Researcher: The target is an RNA helicase from Bilophila wadsworthia: MGEIWIGLDLLSAYIGEEGAIAFCKEFGGVSTYIPHNPQQAGRIADVVGMSCAETLSHQLGGCNITTPTSCKRVLKRLQVERLLVSGKSPRRCAFEVGCTERYARTIARQIKEILSEQSD

The starting design is an 84-residue minibinder: SLAARRKAAMKEMRKLAKQARRMMRKGMKNPPSPKEVKKMQKLLAKMPPAQPKSLKLFAGQRLRSHREFSRLIFLFALFIEANA

The two are predicted to dock like this:
Amino acid sequence: MGEIWIGLDLLSAYIGEEGAIAFCKEFGGVSTYIPHNPQQAGRIADVVGMSCAETLSHQLGGCNITTPTSCKRVLKRLQVERLLVSGKSPRRCAFEVGCTERYARTIARQIKEILSEQSD
Amino acid sequence: SLAARRKAAMKEMRKLAKQARRMMRKGMKNPPSPKEVKKMQKLLAKMPPAQPKSLKLFAGQRLRSHREFSRLIFLFALFIEANA
Repeated sequence: MGEIWIGLDLLSAYIGEEGAIAFCKEFGGVSTYIPHNPQQAGRIADVVGMSCAETLSHQLGGCNITTPTSCKRVLKRLQVERLLVSGKSPRRCAFEVGCTERYARTIARQIKEILSEQSD
Repeated sequence: SLAARRKAAMKEMRKLAKQARRMMRKGMKNPPSPKEVKKMQKLLAKMPPAQPKSLKLFAGQRLRSHREFSRLIFLFALFIEANA
């Protein structure tokens, strides 16, 4: 089996922000096998916890995955994205995350572009 | 062949992405009903990156559309969670 690249966005959706950070710190950049049986997760479960390991096994069991080696910038973006999708304004996002309103407005615009039909 | 299966998987992924975008745009304007949220959950479960079999078709490949698709899937999942 070959490698499947899993970005921080999808990894965070599966195991949360904290779990994704921990996973990438330990296994980032290295092909990592995800067992079907979470009891066989070994070091993965030690790093992200059994609950996260169970989720990984359900979603990615039987796959070798490669994940990013750095997640600092992506996590800030994910925090803003989470708030914007939940209905908060860019100004509110900037306040809660500790970023500029311009940064949050840029991300809001990018979300609208992802949802547009222009690329169809 | 592997090439044919990969091409079919990409076509299916684009079709599902279109449906997800449409549902999310509607839902952001008018909050989705519980029935609509269940339809979104079913659609998310069908998306190739979330299915182990589909992920194996991309094994050994880093596709540009896969990364773009992952961003859409992430946003769609967050939206569903916010309205569940």

How does it sit?

Modeller: Every structure and outcome here comes from computation, with no measurement behind it. Binder helix 1 lays R21, M24 and R25 against target L115. In helix 2, L55 meets target I4, L60 and C63, and the following loop runs along target G2, E3 and W5. Helix 3 spreads hydrophobic side chains across target L10, L78, V85, I111 and I114.

Researcher: Does binding survive P48->L intact?

Modeller: Yes, and it is predicted to improve greatly. The proline in helix 2 has no stable contact, whereas leucine rests against target Y14 and hydrogen-bonds to it through the backbone. The pose shifts, bringing binder Q51, P52 and K56 onto target L10, L60 and C63, respectively. Leucine suits an aromatic neighbour, though the repositioning may matter as much. This candidate becomes the incumbent.

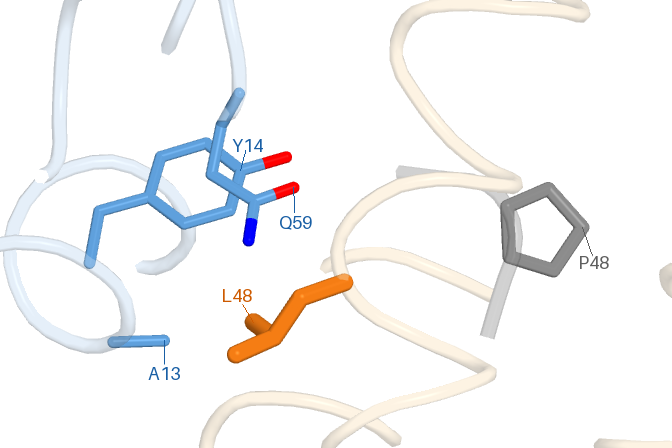
P48->L, with the old binder overlaid on the new pose, the old side chain gray, the new orange, and target A13, Y14 and Q59 blue. Here and below, any dashes link polar atoms that lie close in one sampled model; the text counts only contacts that most of the models share.

Researcher: Does K18->N favour or disfavour binding?

Modeller: Neither, in the prediction. Asparagine gives up this helix 1 lysine's contact with target D120 and only grazes target E117 and Q118. Binder R14 forms a salt bridge with D120, perhaps compensating. The incumbent stays.

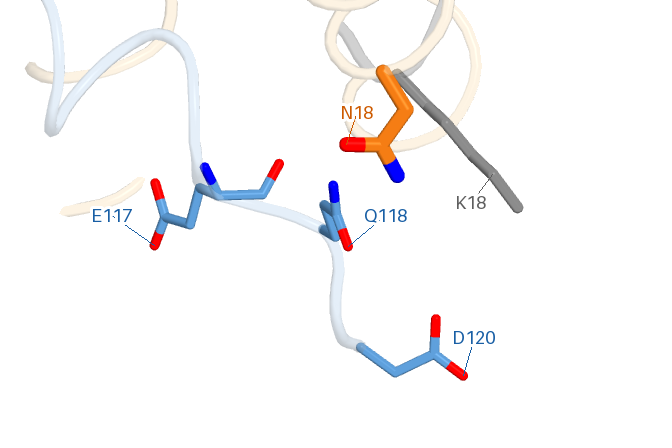
K18->N beside target E117, Q118 and D120.

Researcher: Does L78->S in the binder strengthen binding?

Modeller: Yes, predicted binding is much stronger. The helix 3 leucine lies against target E81, R82 and V85; serine keeps only R82. Binder R71 gains contact with target R77 and a hydrogen bond to target Q110, while binder E81 loses its salt bridge to target R82. Leucine may be too bulky for this largely charged patch. Serine is carried forward.

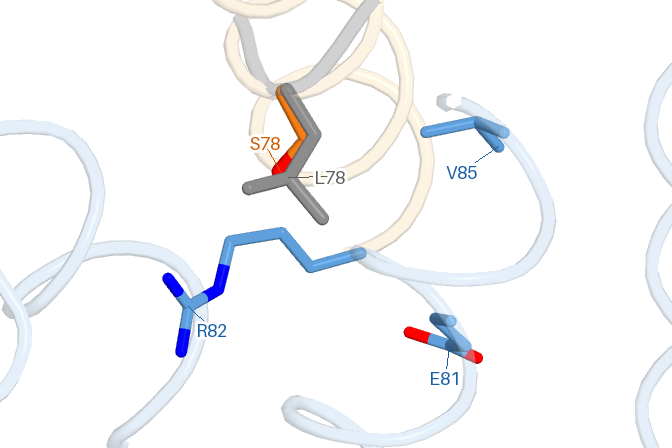
L78->S beside target E81, R82 and V85.

Researcher: True or false: with P52->A and F69->N, the candidate binds less well than the incumbent.

Modeller: False; it is predicted to bind better. In helix 2, alanine trades proline's contact with target L60 for Q59, and makes a backbone hydrogen bond to target Y14. Binder K56 gains target Q59 and L60, and binder A59 reaches target G2. Position 69 in helix 3 has no lasting contact either way. Removing proline may let helix 2 settle, but the edits come together, so neither takes sole credit. Both join the incumbent.

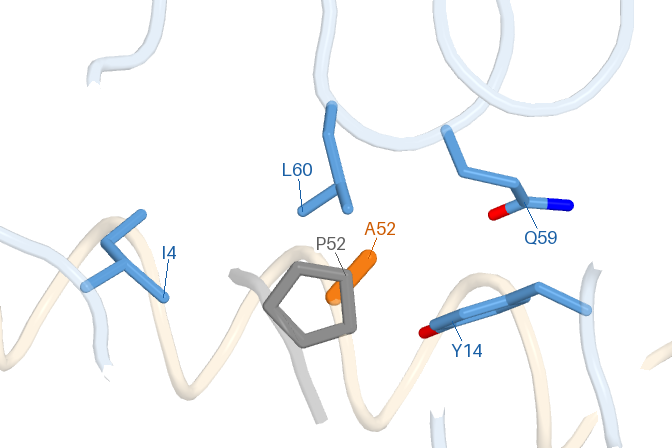
P52->A among target I4, Y14, Q59 and L60.

Researcher: Does binding survive Q51->M?

Modeller: Yes, modelled binding is intact. Both side chains lean from helix 2 onto target L10. Binder L55 gains target I6 while binder K56 loses target I4. A greasier partner for L10 brings no evident benefit, so glutamine stays.

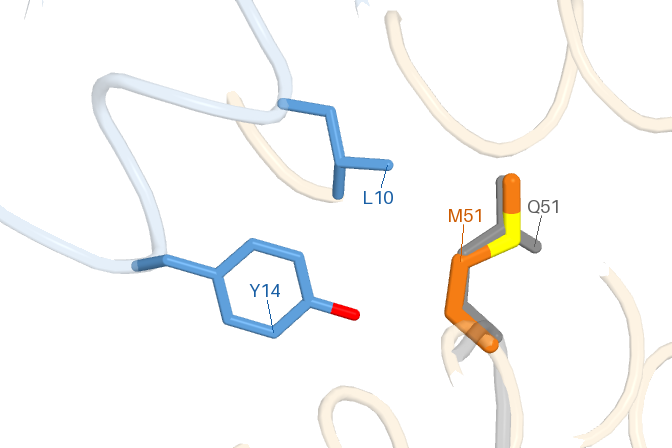
Q51->M near target L10 and Y14.

Researcher: Comment on whether R25->G favours or disfavours binding.

Modeller: It is predicted to do neither. The helix 1 arginine touches target L115 and E117, hydrogen-bonds to the L115 backbone and pairs with target D120. Glycine just brushes L115, and binder K18 and R21 lose contacts too. These links near the target's chain end may be too exposed to contribute much. The incumbent keeps R25.

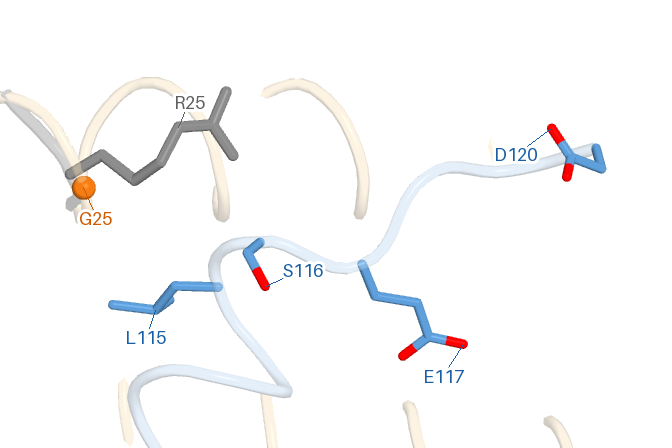
R25->G beside target L115, S116, E117 and D120.

Researcher: Does K56->E strengthen binding?

Modeller: No, computed binding stays about the same. The helix 2 lysine contacts target I4, L60 and C63 and hydrogen-bonds to the backbone of target Q59. Glutamate retains only C63, and binder A52 leaves Q59. Positive charge seems dispensable here, though lysine stays.

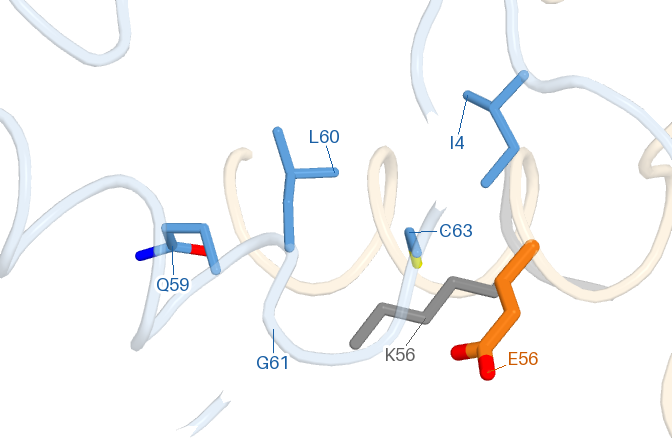
K56->E with target I4, Q59, L60 and C63.

Researcher: True or false: with R62->Y and L75->I, binding falls below the incumbent's.

Modeller: False; it is expected to be just as good. Loop residue 62 lies against target W5 either way, and both side chains offer flat groups suited to tryptophan. In helix 3, isoleucine keeps target E81 but exchanges I111 and I114 for L115. Binder L72 picks up target I114, possibly filling in. Neither edit is kept.

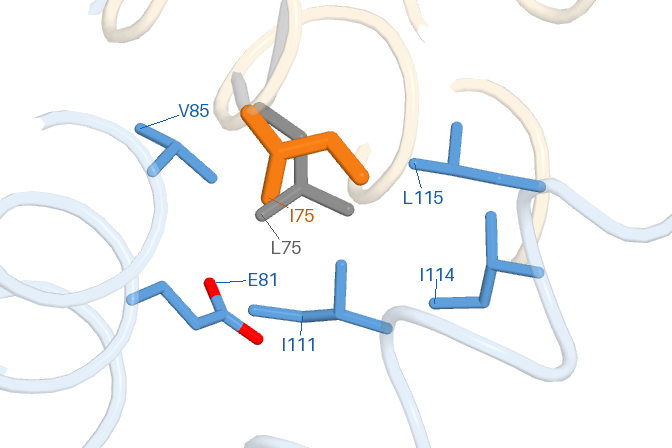
L75->I among target E81, V85, I111, I114 and L115.

Researcher: Is binding intact after R21->K?

Modeller: Yes, it is predicted to hold level. In helix 1, lysine preserves arginine's contact with target L115 and its hydrogen bond to the backbone of target S119. It loses the salt bridge to target D120 but adds another hydrogen bond to S119, apparently an even trade. Arginine remains.

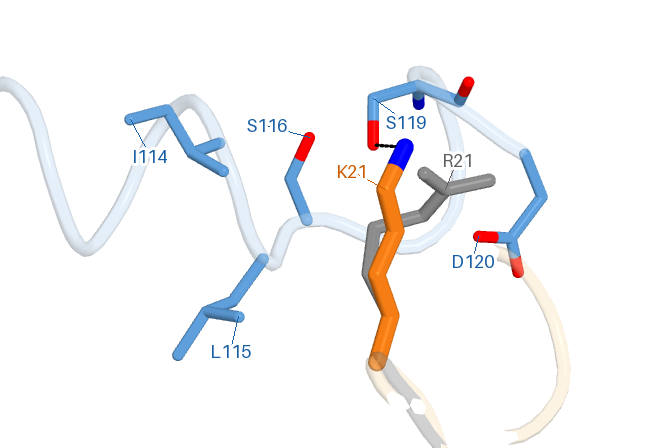
R21->K near target L115, S119 and D120.

Researcher: Do P49->Y and A59->T together favour or disfavour binding?

Modeller: Neither, as modelled. Position 49 in helix 2 only skims target Q59 as either residue. In the loop, threonine keeps alanine's contact with target G2 and adds I4, which binder K56 loses. The contact seems merely to change hands, and the incumbent stands.

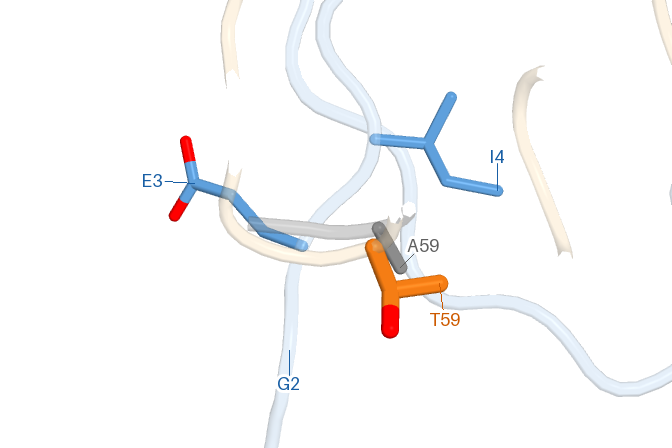
A59->T beside target G2, E3 and I4.

Researcher: Does R21->Y strengthen binding?

Modeller: No, predicted binding is much the same. Tyrosine drops arginine's polar links to target S119 and D120 and lies against target I114, L115 and Q118. Binder R25 loses target E117 and D120, and binder R71 comes off target R77. The ring's hydrophobic contact may offset the losses, or they may matter little. The edit is left out.

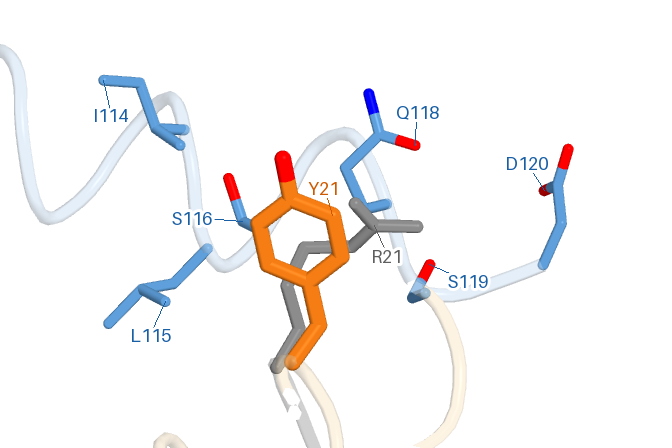
R21->Y with target I114, L115, Q118, S119 and D120.

Researcher: True or false: with R21->A, the binder no longer matches the incumbent.

Modeller: False; it is computed to bind just as well. Alanine retains only target L115, and binder R25 also loses its salt bridge to target D120. With lysine, tyrosine and alanine all tolerated, arginine's polar contacts look optional. The incumbent is unchanged.

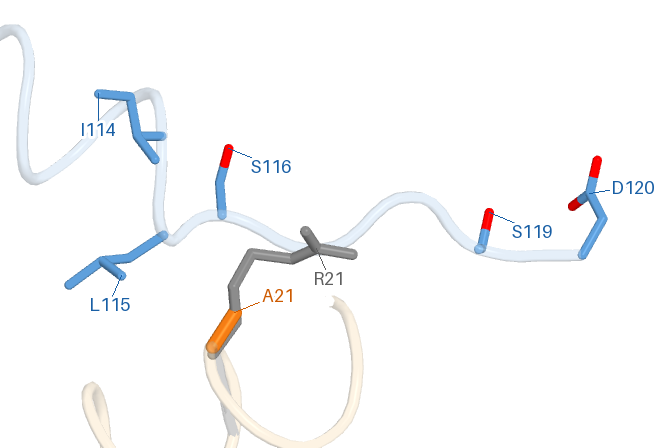
R21->A near target L115, S119 and D120.

Researcher: Does binding survive R21->Y with A52->N intact?

Modeller: No, it is predicted to weaken. Tyrosine again meets target I114, L115 and Q118, while binder K18 and R25 lose target D120. Asparagine keeps alanine's contact with target Q59 but replaces the backbone hydrogen bond to target Y14 with side-chain bonds to Y14 and Q59. Since R21->Y alone is neutral, A52->N is implicated, at least in this pairing. Its added bulk, or the cost of stripping water from its amide, may outweigh the new bonds. Neither edit is kept.

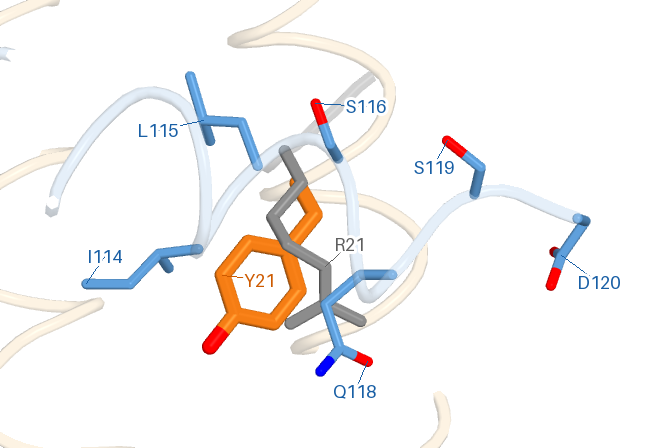
R21->Y in the paired candidate, beside target I114, L115, Q118 and D120.

Researcher: Comment on whether G60->F favours or disfavours binding.

Modeller: It does neither in the model. The loop's backbone hydrogen bond to the backbone of target E3 persists, and the ring adds contact with target G2 and E3. That bond needs no particular side chain, which may explain the tolerance. Glycine stays.

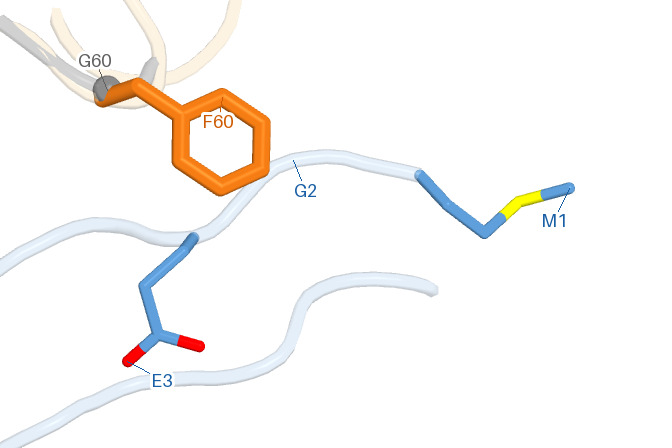
G60->F beside target M1, G2 and E3.

Researcher: Does S78->V strengthen binding?

Modeller: No, expected binding is about equal. Valine keeps serine's contact with target R82 and adds V85, and binder E81 regains its salt bridge to R82. Binder K56 and R71 lose packing against target I4 and Q110, respectively. Valine is hydrophobic yet matches serine, suggesting that leucine's drawback is size or shape. Serine remains.

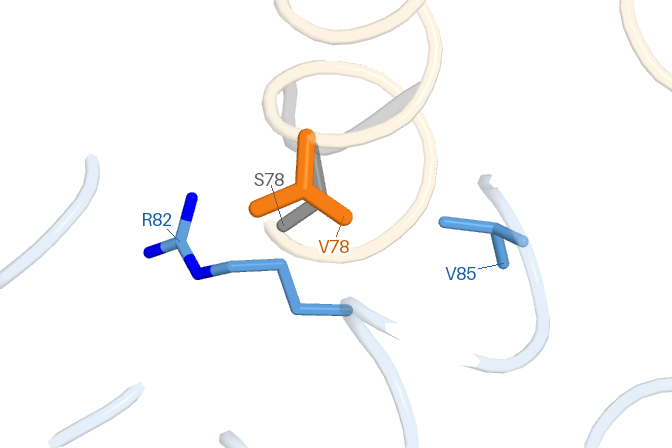
S78->V next to target R82 and V85.

Researcher: True or false: K56->Y leaves binding weaker than the incumbent's.

Modeller: False; predicted binding is comparable. Tyrosine abandons lysine's contacts with target I4, Q59, L60 and C63 for target M1, and binder A52 loses target Q59. As with glutamate, those contacts appear expendable. The edit is not carried forward.

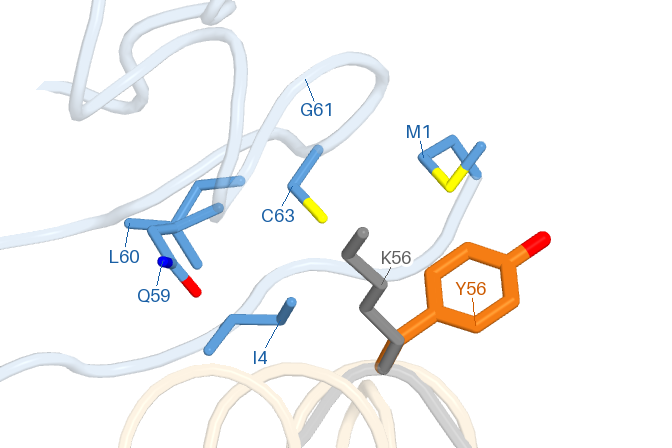
K56->Y among target M1, I4, Q59, L60 and C63.

Researcher: Does binding survive P49->K with S70->G?

Modeller: Yes, it is predicted to stay intact. Before and after, binder position 49 hardly reaches target Q59, and position 70 in helix 3 only grazes target D9 and L10. Binder K56 loses target I4. Both sites seem peripheral, and the incumbent holds.

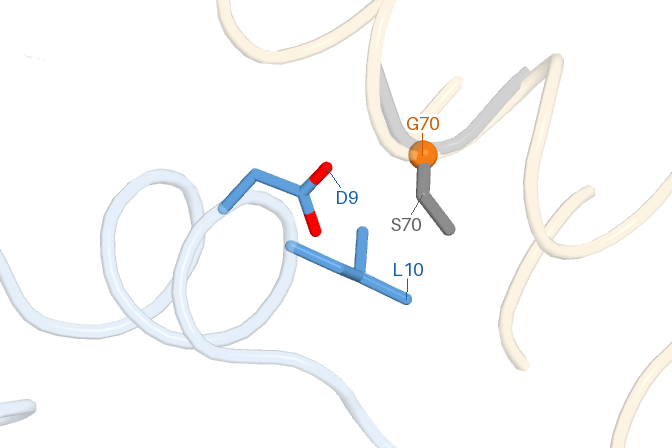
S70->G near target D9 and L10.

Researcher: Which design ranks highest overall?

Modeller: The one carrying P48->L, P52->A, F69->N and L78->S, predicted to bind far better than the start, with a confidently modelled interface: SLAARRKAAMKEMRKLAKQARRMMRKGMKNPPSPKEVKKMQKLLAKMLPAQAKSLKLFAGQRLRSHRENSRLIFLFASFIEANA

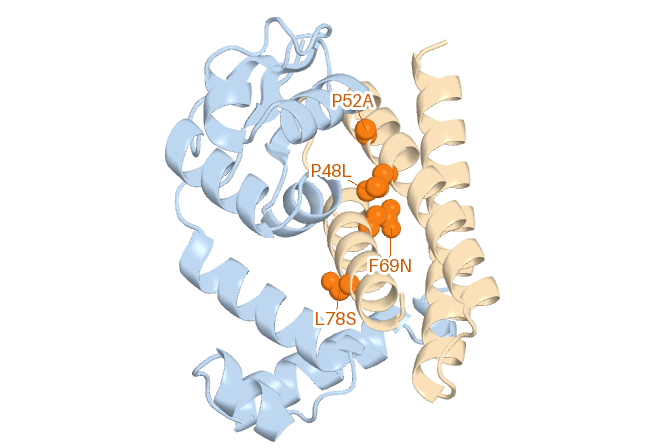
The final complex, with the target pale blue, the binder pale orange and side chains that differ from the start as orange spheres.

Researcher: What does this target want from a binder?

Modeller: The predictions favour a helix 2 seated against target Y14, with leucine at binder position 48 covering target A13 and Y14, and backbone hydrogen bonds to Y14 from positions 48 and 52. Alanine looks preferable at 52, though that evidence comes from paired edits. At binder position 78, facing target R82, they favour a small side chain, serine or valine.

The modelled interface also rests on hydrophobic binder residues: M24 and F79 on target V85, L55 on target I4, I73 on target L10, F74 on target L78, and L75 on target I111 and I114. Binder R71 pairs with target E81. None of these is varied alone, so their importance is inferred from the structure.

Binder positions 18, 21, 25, 51, 56 and 60 tolerate the substitutions tried, and extra contacts there bring no predicted gain. The predictions argue against proline at 48, leucine at 78, and probably proline or asparagine at 52.